The target is a bacterial nucleotidyltransferase domain-containing protein.

Target sequence: MVEPNPKYLDEVRSILFNSLPKHSVRIYLFGSWARGKAQRISDIDVGIWPLQALPPAQLSRLREQFEESHIPYPVEIVDLSTVSPEFRERVLKEGILWNDFENASPSPKKL

Starting nanobody, numbered sequentially along the chain: QVQLVESGGGLVQAGGSLRLSCAASGRTDSILVMGWFRQAPGKEREFVAAIQVGIGITYYADSVKGRFTISRDNAKNTVYLQMNSLKPEDTAVYYCAAEVLESDGGPPHLAVYWGQGTQVTVSS

The two are predicted to dock like this:
């Protein structure tokens, strides 16, 4: 049984954080990699939840970055705003949240 | 609406331990993440620890890894922060936070709810 190298998840995560407007998205790992059941041929499934409009073609450029990277797995980028409510709920509840909490958490409100 | 109530703060000697609690009430079904932030006098509020509701994945700031443990009691919508090996630089007001994904048939948005904070003071 093949166990994928977690280093590639770190690289995927780094590309996402450098490429997306951190305060305007939530990022989830889902699918077989999130369940610990990834195989040698498994896609890395990433859900992006835009909390406000992304610049035009942002996701297309992101997908090109993954194609040009050294990551040996297909990286599937899913825009969670365009999927069914049932699928979205499953990803939000069962996916692994990947956000940088200092940048992904809403700004602290004055108390 | 979600309400958060912290407890467990206090004065403790360096090397000691404290356990903070944060009970959530109200519309808790939509909470995605619960966690802790802290703010020392004259400093910006900083992330401490978080737990993703449901799957239970935990996250820690580097400054507290190995010393602090976040956990959640699913039945009570309560998260805990077990703080061990406390140092004077851990002195701060600790705030509980909950991130809630809210949707009302329109664009979804993220709402953050904060507790009022609990003081932790670590004497040398």
């Amino acid at each position: 049984m093949v166990e994928p190298n977690p280093k590639y998840l770190d690289e995927v995560r780094s590309i996402l954080f450098n490429s997306l407007p951190k305060h305007s998205v939530r990022i989830y790992l889902f699918g077989s990699w999130a369940r610990g059941k990834a195989q040698r041929i498994s896609d890395i499934d990433v859900g992006i939840w835009p909390l406000q409009a992304l610049p035009p073609a942002q996701l297309s450029r992101l997908r090109e970055q993954f194609e040009e990277s050294h990551i040996p797995y297909p990286v599937e980028i899913v825009d969670l705003s365009t999927v069914s409510p049932e699928f979205r709920e499953r990803v939000l509840k069962e996916g692994i949240l990947w956000n940088d909490f200092e940048n992904a958490s809403p700004s602290p409100k004055k108390l | 609406q979600v309400q958060l109530v912290e407890s467990g703060g206090g004065l403790v000697q360096a090397g000691g331990s404290l356990r903070l609690s944060c009970a959530a009430s109200g519309r808790t079904d939509s909470i995605l993440v619960m966690g802790w932030f802290r703010q020392a006098p004259g400093k910006e509020r900083e992330f401490v620890a978080a737990i993703q509701v449901g799957i239970g994945i935990t996250y820690y700031a580097d400054s507290v890894k190995g010393r602090f443990t976040i956990s959640r009691d699913n039945a009570k919508n309560t998260v805990y922060l077990q703080m061990n090996s406390l140092k004077p630089e851990d002195t701060a007001v600790y705030y509980c936070a909950a991130e809630v994904l809210e949707s009302d048939g329109g664009p979804p948005h993220l709402a953050v709810y904060w507790g009022q904070g609990t003081q932790v003071t670590v004497s040398s």

Nothing here was tested at the bench: all structures and effects on binding are a model's predictions.

The first variant changes the binder at Q52->E and I55->S in CDR2 and E99->I in CDR3. It badly underperforms in silico, so the starting design remains the incumbent, the design on which the next variant is built. Originally, Q52 hydrogen-bonds to the backbone of target G95 and L97, I55 rests against target E94 and I96, and E99 forms a salt bridge with target R26. The variant has no reliable docking position, and the loss cannot be assigned to any one change.

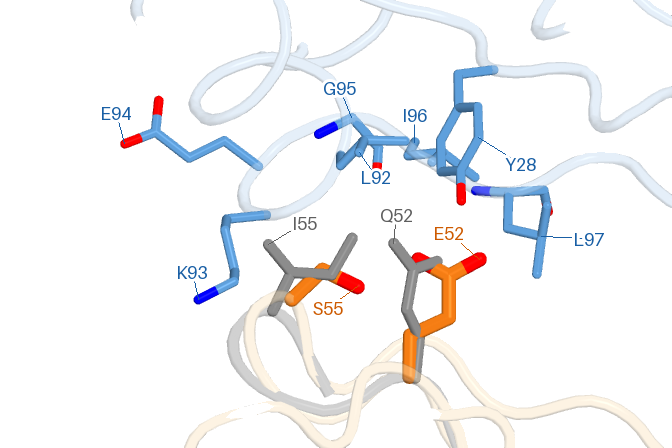
Q52->E and I55->S are laid onto the earlier pose near target E94, G95, I96 and L97, with old side chains gray, new ones orange and target residues blue. In every panel, a dashed line is a polar contact in that particular model; a bond that most other predictions lack is treated as absent in the text.

With E99->F alone, the modelled interface deteriorates sharply. Phenylalanine cannot replace the negative charge that pairs with target R26, and the binder can no longer be placed with confidence. The salt bridge is probably an anchor.

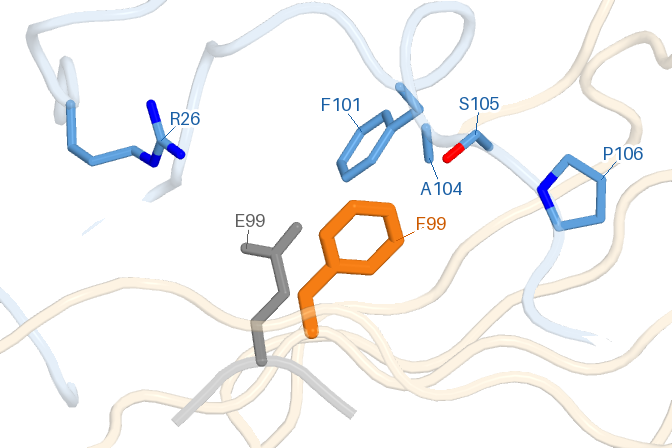
E99->F is shown beside target R26, F101 and P106.

The change V112->Y, in CDR3, is favored by the calculation and becomes part of the incumbent. Valine lies against target P106; tyrosine keeps that contact and adds a hydrogen bond to target R26. Its longer reach and polar tip plausibly suit a spot where a proline ring and an arginine lie close together.

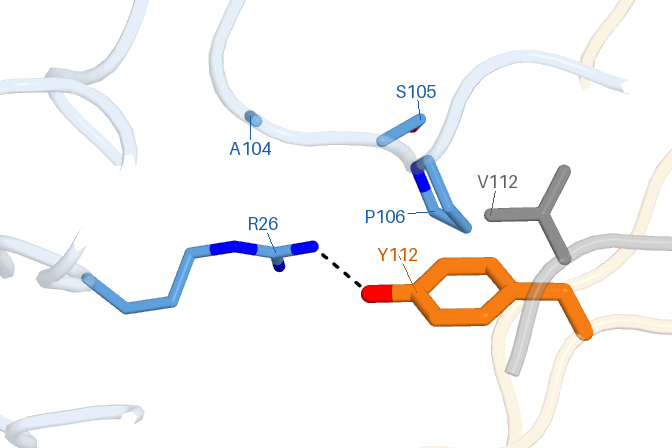
V112->Y appears with target R26 and P106.

Combining I55->G with the CDR3 changes P107->L and Y112->D gives a variant that underperforms by a wide margin in silico. Glycine removes the side chain that meets target E94 and I96, aspartate replaces the tyrosine spanning target R26 and P106, and binder P107 has no stable contact to lose. No dependable complex emerges, and the three effects cannot be separated here.

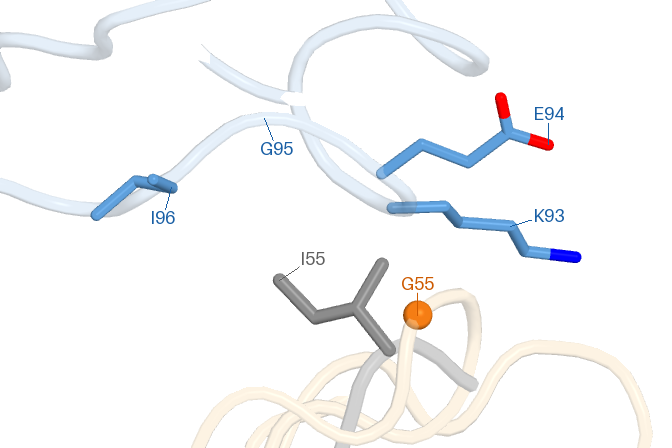
I55->G is drawn with target E94, G95 and I96.

The calculation strongly disfavors I55->L. Leucine still touches target E94 and I96, and also reaches G95, so the contacts do not explain the loss. The position may need the shape of isoleucine, which branches closer to the backbone; equal size and hydrophobicity do not make residues interchangeable.

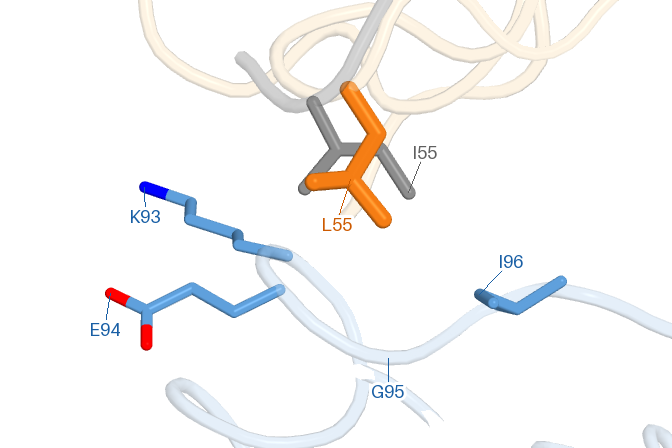
I55->L is shown along target residues K93 to I96.

Next, Q52->F makes the modelled interface deteriorate severely. The glutamine amide hydrogen-bonds to the backbone of target G95 and L97, whereas a phenyl ring offers no comparable donor or acceptor. That lack, perhaps with the added bulk, may explain why the model finds no convincing binding mode.

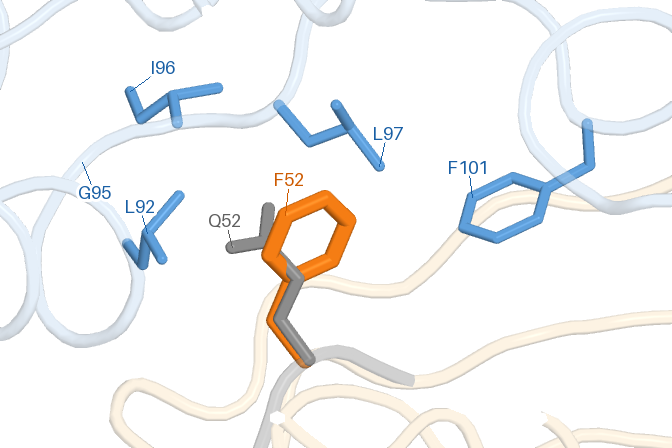
Q52->F is overlaid on the earlier pose beside target G95, I96 and L97.

A variant with I55->S and the CDR3 changes H109->G and Y112->V is heavily disfavored by the calculation. It gives up isoleucine's packing against target E94 and I96, histidine's faint contact with target W49, and tyrosine's hydrogen bond to target R26. Its placement is uncertain. Earlier single changes cast suspicion on both positions 55 and 112.

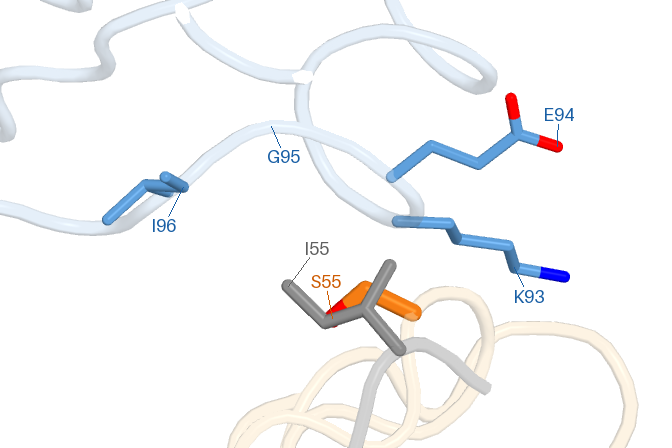
I55->S appears next to target E94, G95 and I96.

Together, L32->Y in CDR1, A50->F in CDR2 and L101->V in CDR3 underperform the incumbent in silico. Position 32 still meets target L92 and K93, and position 50 still meets target F101. However, the shorter binder V101 keeps target W49 while losing E89 and L92, and binder Y59 loses contact with target F101. The new ring at 50 may crowd Y59, but no change is isolated.

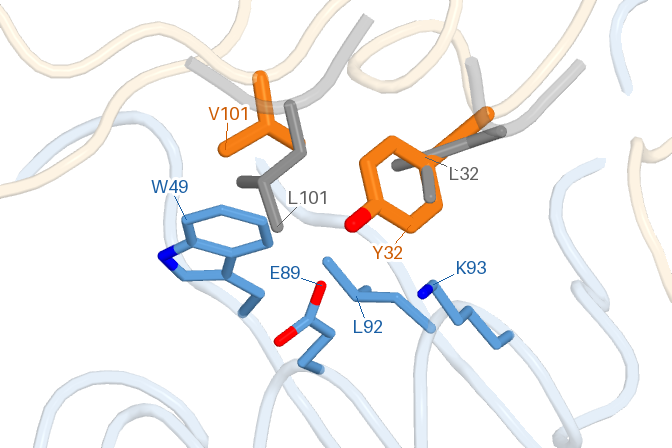
L32->Y and L101->V are shown with target W49, E89, L92 and K93.

The Q52->Y variant greatly underperforms in silico. Tyrosine can hydrogen-bond, but its hydroxyl sits at the far end of a rigid ring, probably poorly placed for the backbone of target G95 and L97 that glutamine reaches. The model settles on no trustworthy arrangement.

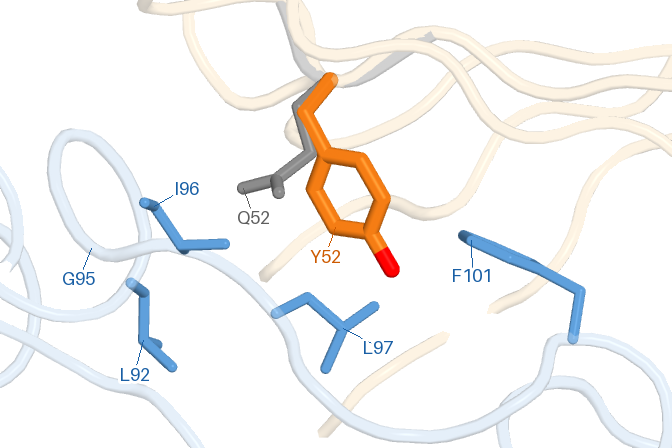
Q52->Y is laid onto the earlier pose near target G95, L97 and F101.

With Q52->M, the modelled interface again deteriorates steeply, leaving the binder without a well-defined position. Methionine resembles glutamine in length and flexibility but lacks the amide that engages target G95 and L97. Bulk alone is therefore an unlikely explanation for the losses at this position; the hydrogen bonds appear to matter.

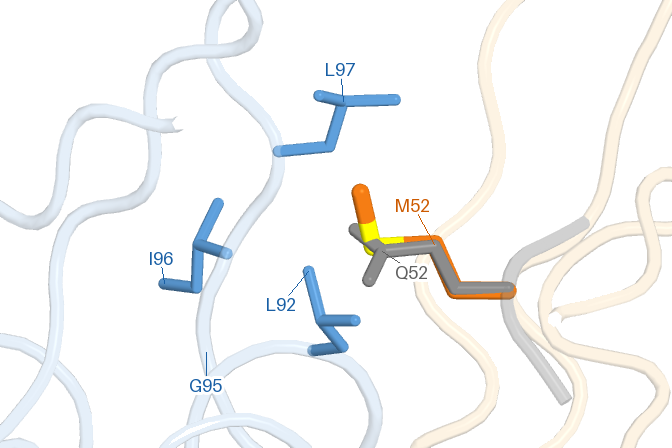
Q52->M is superimposed on the earlier pose by target G95, I96 and L97.

In CDR3, L110->Y is strongly disfavored by the calculation. Leucine nestles against target R26 and W49, while the tyrosine variant cannot be docked reliably. A larger, flat ring with a polar tip may fit this space poorly.

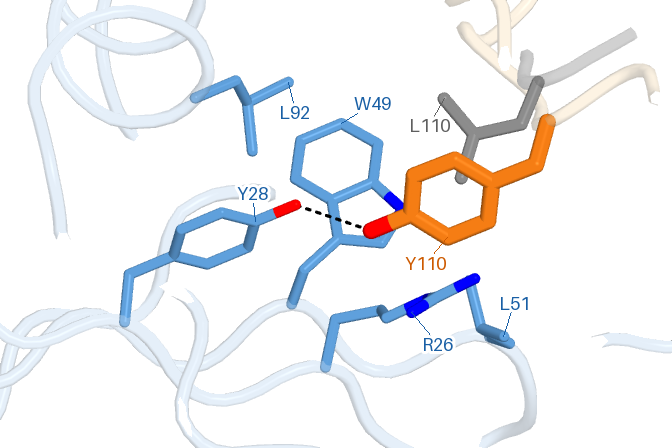
L110->Y is drawn among target R26, Y28, W49 and L51.

On its own, Y112->D performs about level with the incumbent in silico, and tyrosine is retained. Aspartate loses the contacts with target R26 and P106 and only grazes target S107 and K109. The binder shifts: its R45, Y59 and P107 gain contacts with target P106, L97 and W49 respectively, while its L110 leaves target R26 and W49 and its W114 leaves target P108. These gains and losses may roughly cancel.

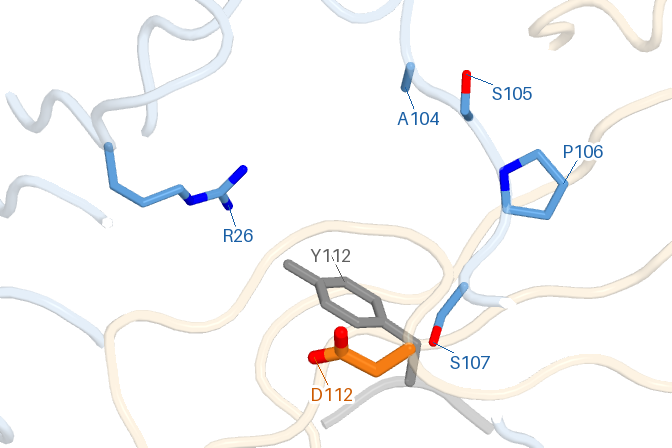
Y112->D is shown near target R26, P106 and S107.

The change L110->E underperforms drastically in silico. An acid might seem a natural partner for target R26, but leucine makes nonpolar contact with that residue and with target W49, and the glutamate variant yields no credible complex. Taken with the tyrosine result, this suggests a need for a moderately sized hydrophobic side chain.

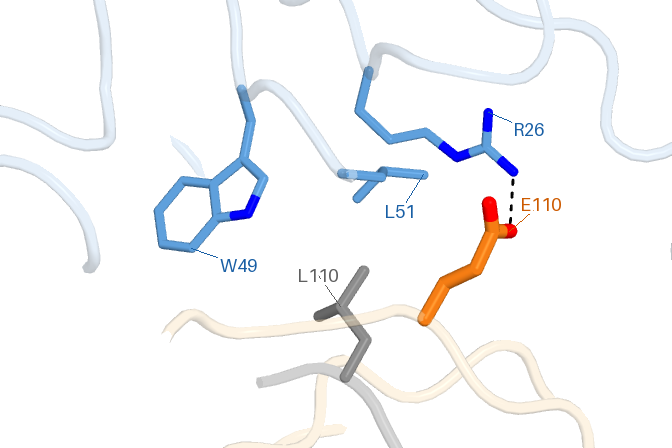
L110->E appears beside target R26, W49 and L51.

When L32->H and E99->Q accompany Y59->I in CDR2, the modelled interface deteriorates greatly. In the incumbent, L32 lies against target L92 and K93, E99 pairs with target R26, and Y59 both hydrogen-bonds to the target L97 backbone and leans on target F101. The variant's placement is unresolved. Losing the charge or the tyrosine could each contribute, as could the more polar residue at 32.

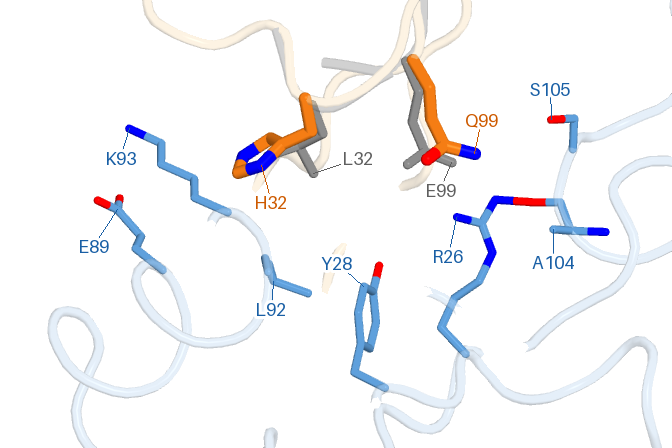
L32->H and E99->Q are laid onto the earlier pose with target R26, L92 and K93.

The calculation heavily disfavors the combination of Q52->I, H109->Y and Y112->V. It removes the side chains that hydrogen-bond to target G95, L97 and R26, and alters a light contact with target W49. No secure docking remains. Q52->I is a likely contributor, given the single changes at that position.

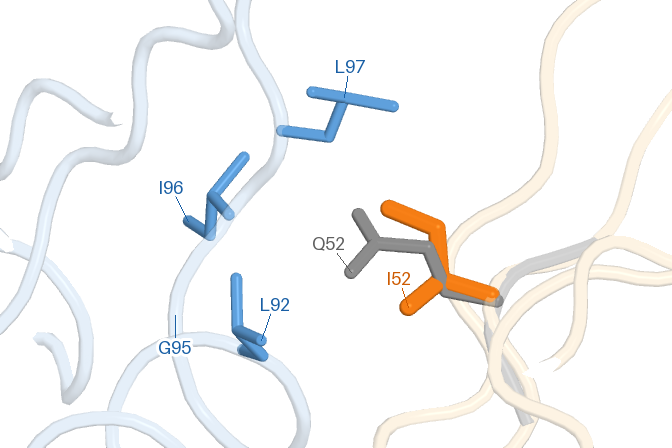
Q52->I is overlaid on the earlier pose next to target G95, I96 and L97.

By itself, H109->Y outperforms the incumbent in silico and is carried forward. Like histidine, tyrosine only brushes target W49, so its own contacts do not explain the gain. Binder framework residue W114 gains a contact with target P106, which suggests an indirect effect. The preceding variant contains this same change, showing how a combination can conceal a useful one.

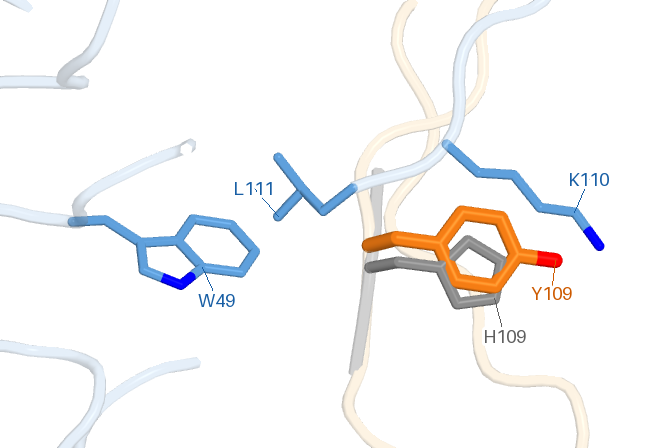
H109->Y is shown with target W49, K110 and L111.

After Y59->L, the modelled interface deteriorates sharply. Tyrosine supplies a hydrogen bond to the target L97 backbone and a ring against target F101. Leucine is hydrophobic but has neither hydroxyl nor ring, which may be why the binder's position becomes uncertain.

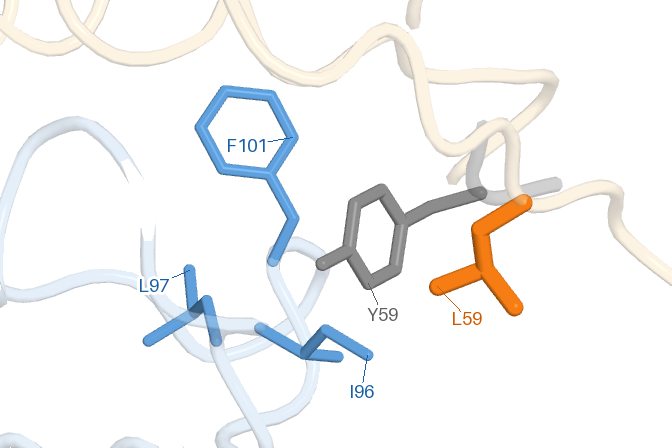
Y59->L is drawn beside target I96, L97 and F101.

At the same position, Y59->N also severely underperforms in silico. Asparagine makes no lasting contact with the target, and the binder moves. Its F37 and A97 now meet target F101 and its Q52 meets target I96, while its W114 leaves target P106. Neither a small polar residue nor an aliphatic one seems able to do tyrosine's double job.

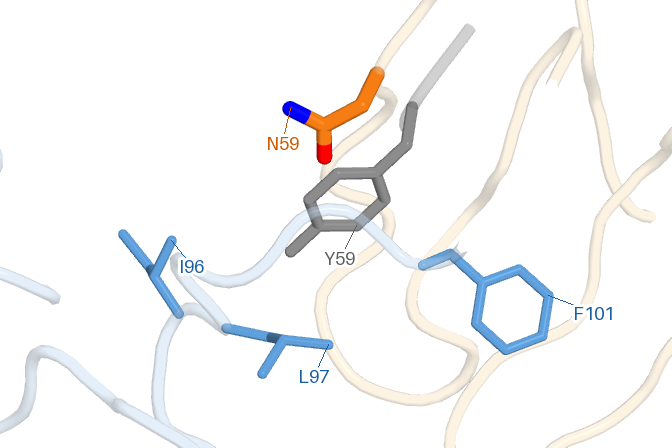
Y59->N appears with target I96, L97 and F101.

The variant combining V33->I in CDR1, I57->V in CDR2 and P107->L in CDR3 is favored by the calculation and becomes the incumbent. Position 33 stays against target F101, position 57 stays against target I96, and position 107 still has no persistent contact. Binder P108 gains target W49, while binder W114 loses target P106. Isoleucine may fill the space beside target F101 better, or removing a proline may let CDR3 settle differently, but no single change can take the credit.

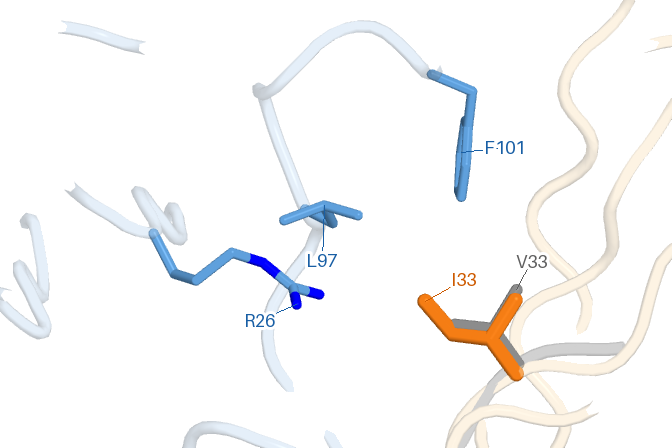
V33->I is shown near target R26, L97 and F101.

The best design overall carries V33->I, I57->V, P107->L, H109->Y and V112->Y. It far outperforms the starting nanobody in silico, and its interface is predicted with confidence.

Final sequence: QVQLVESGGGLVQAGGSLRLSCAASGRTDSILIMGWFRQAPGKEREFVAAIQVGIGVTYYADSVKGRFTISRDNAKNTVYLQMNSLKPEDTAVYYCAAEVLESDGGLPYLAYYWGQGTQVTVSS

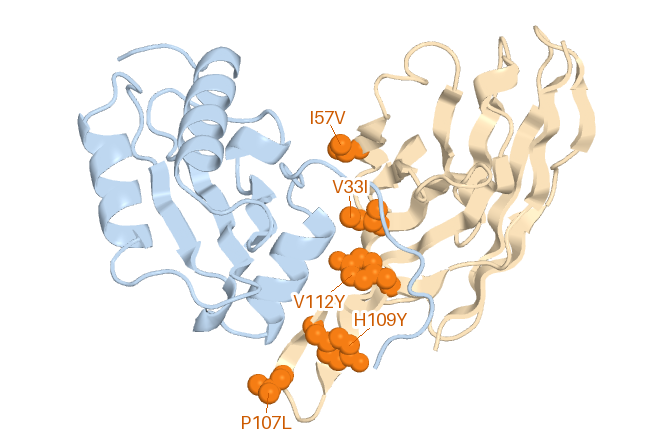
The whole final complex has the target in pale blue and the binder in pale orange, with side chains that differ from the start as orange spheres.

Against this target, the predictions favor precise polar anchors surrounded by well-fitted hydrophobic side chains. The binder's apparent anchors are the Q52 amide on the backbone of target G95 and L97, the E99 carboxylate facing target R26, and Y59, whose hydroxyl and ring serve target L97 and F101. Around them, the calculation prefers isoleucine at 55, against target E94 and I96, and leucine at 110, against target R26 and W49.

The favored design also surrounds target F101 with binder I33, F47 and a small A50, and covers target L92 with binder L32 and L101, although these preferences are not tested singly. The gains traceable to single changes lie in CDR3: tyrosine is favored over histidine at 109 and over valine at 112, where aspartate does about as well as tyrosine in a shifted arrangement.

The predictions argue against replacing the amide at 52, removing the charge at 99, shrinking the tyrosine at 59, or putting a bulky or acidic residue at 110. They also caution against assuming that a conservative change is safe, since even leucine at 55 is strongly disfavored.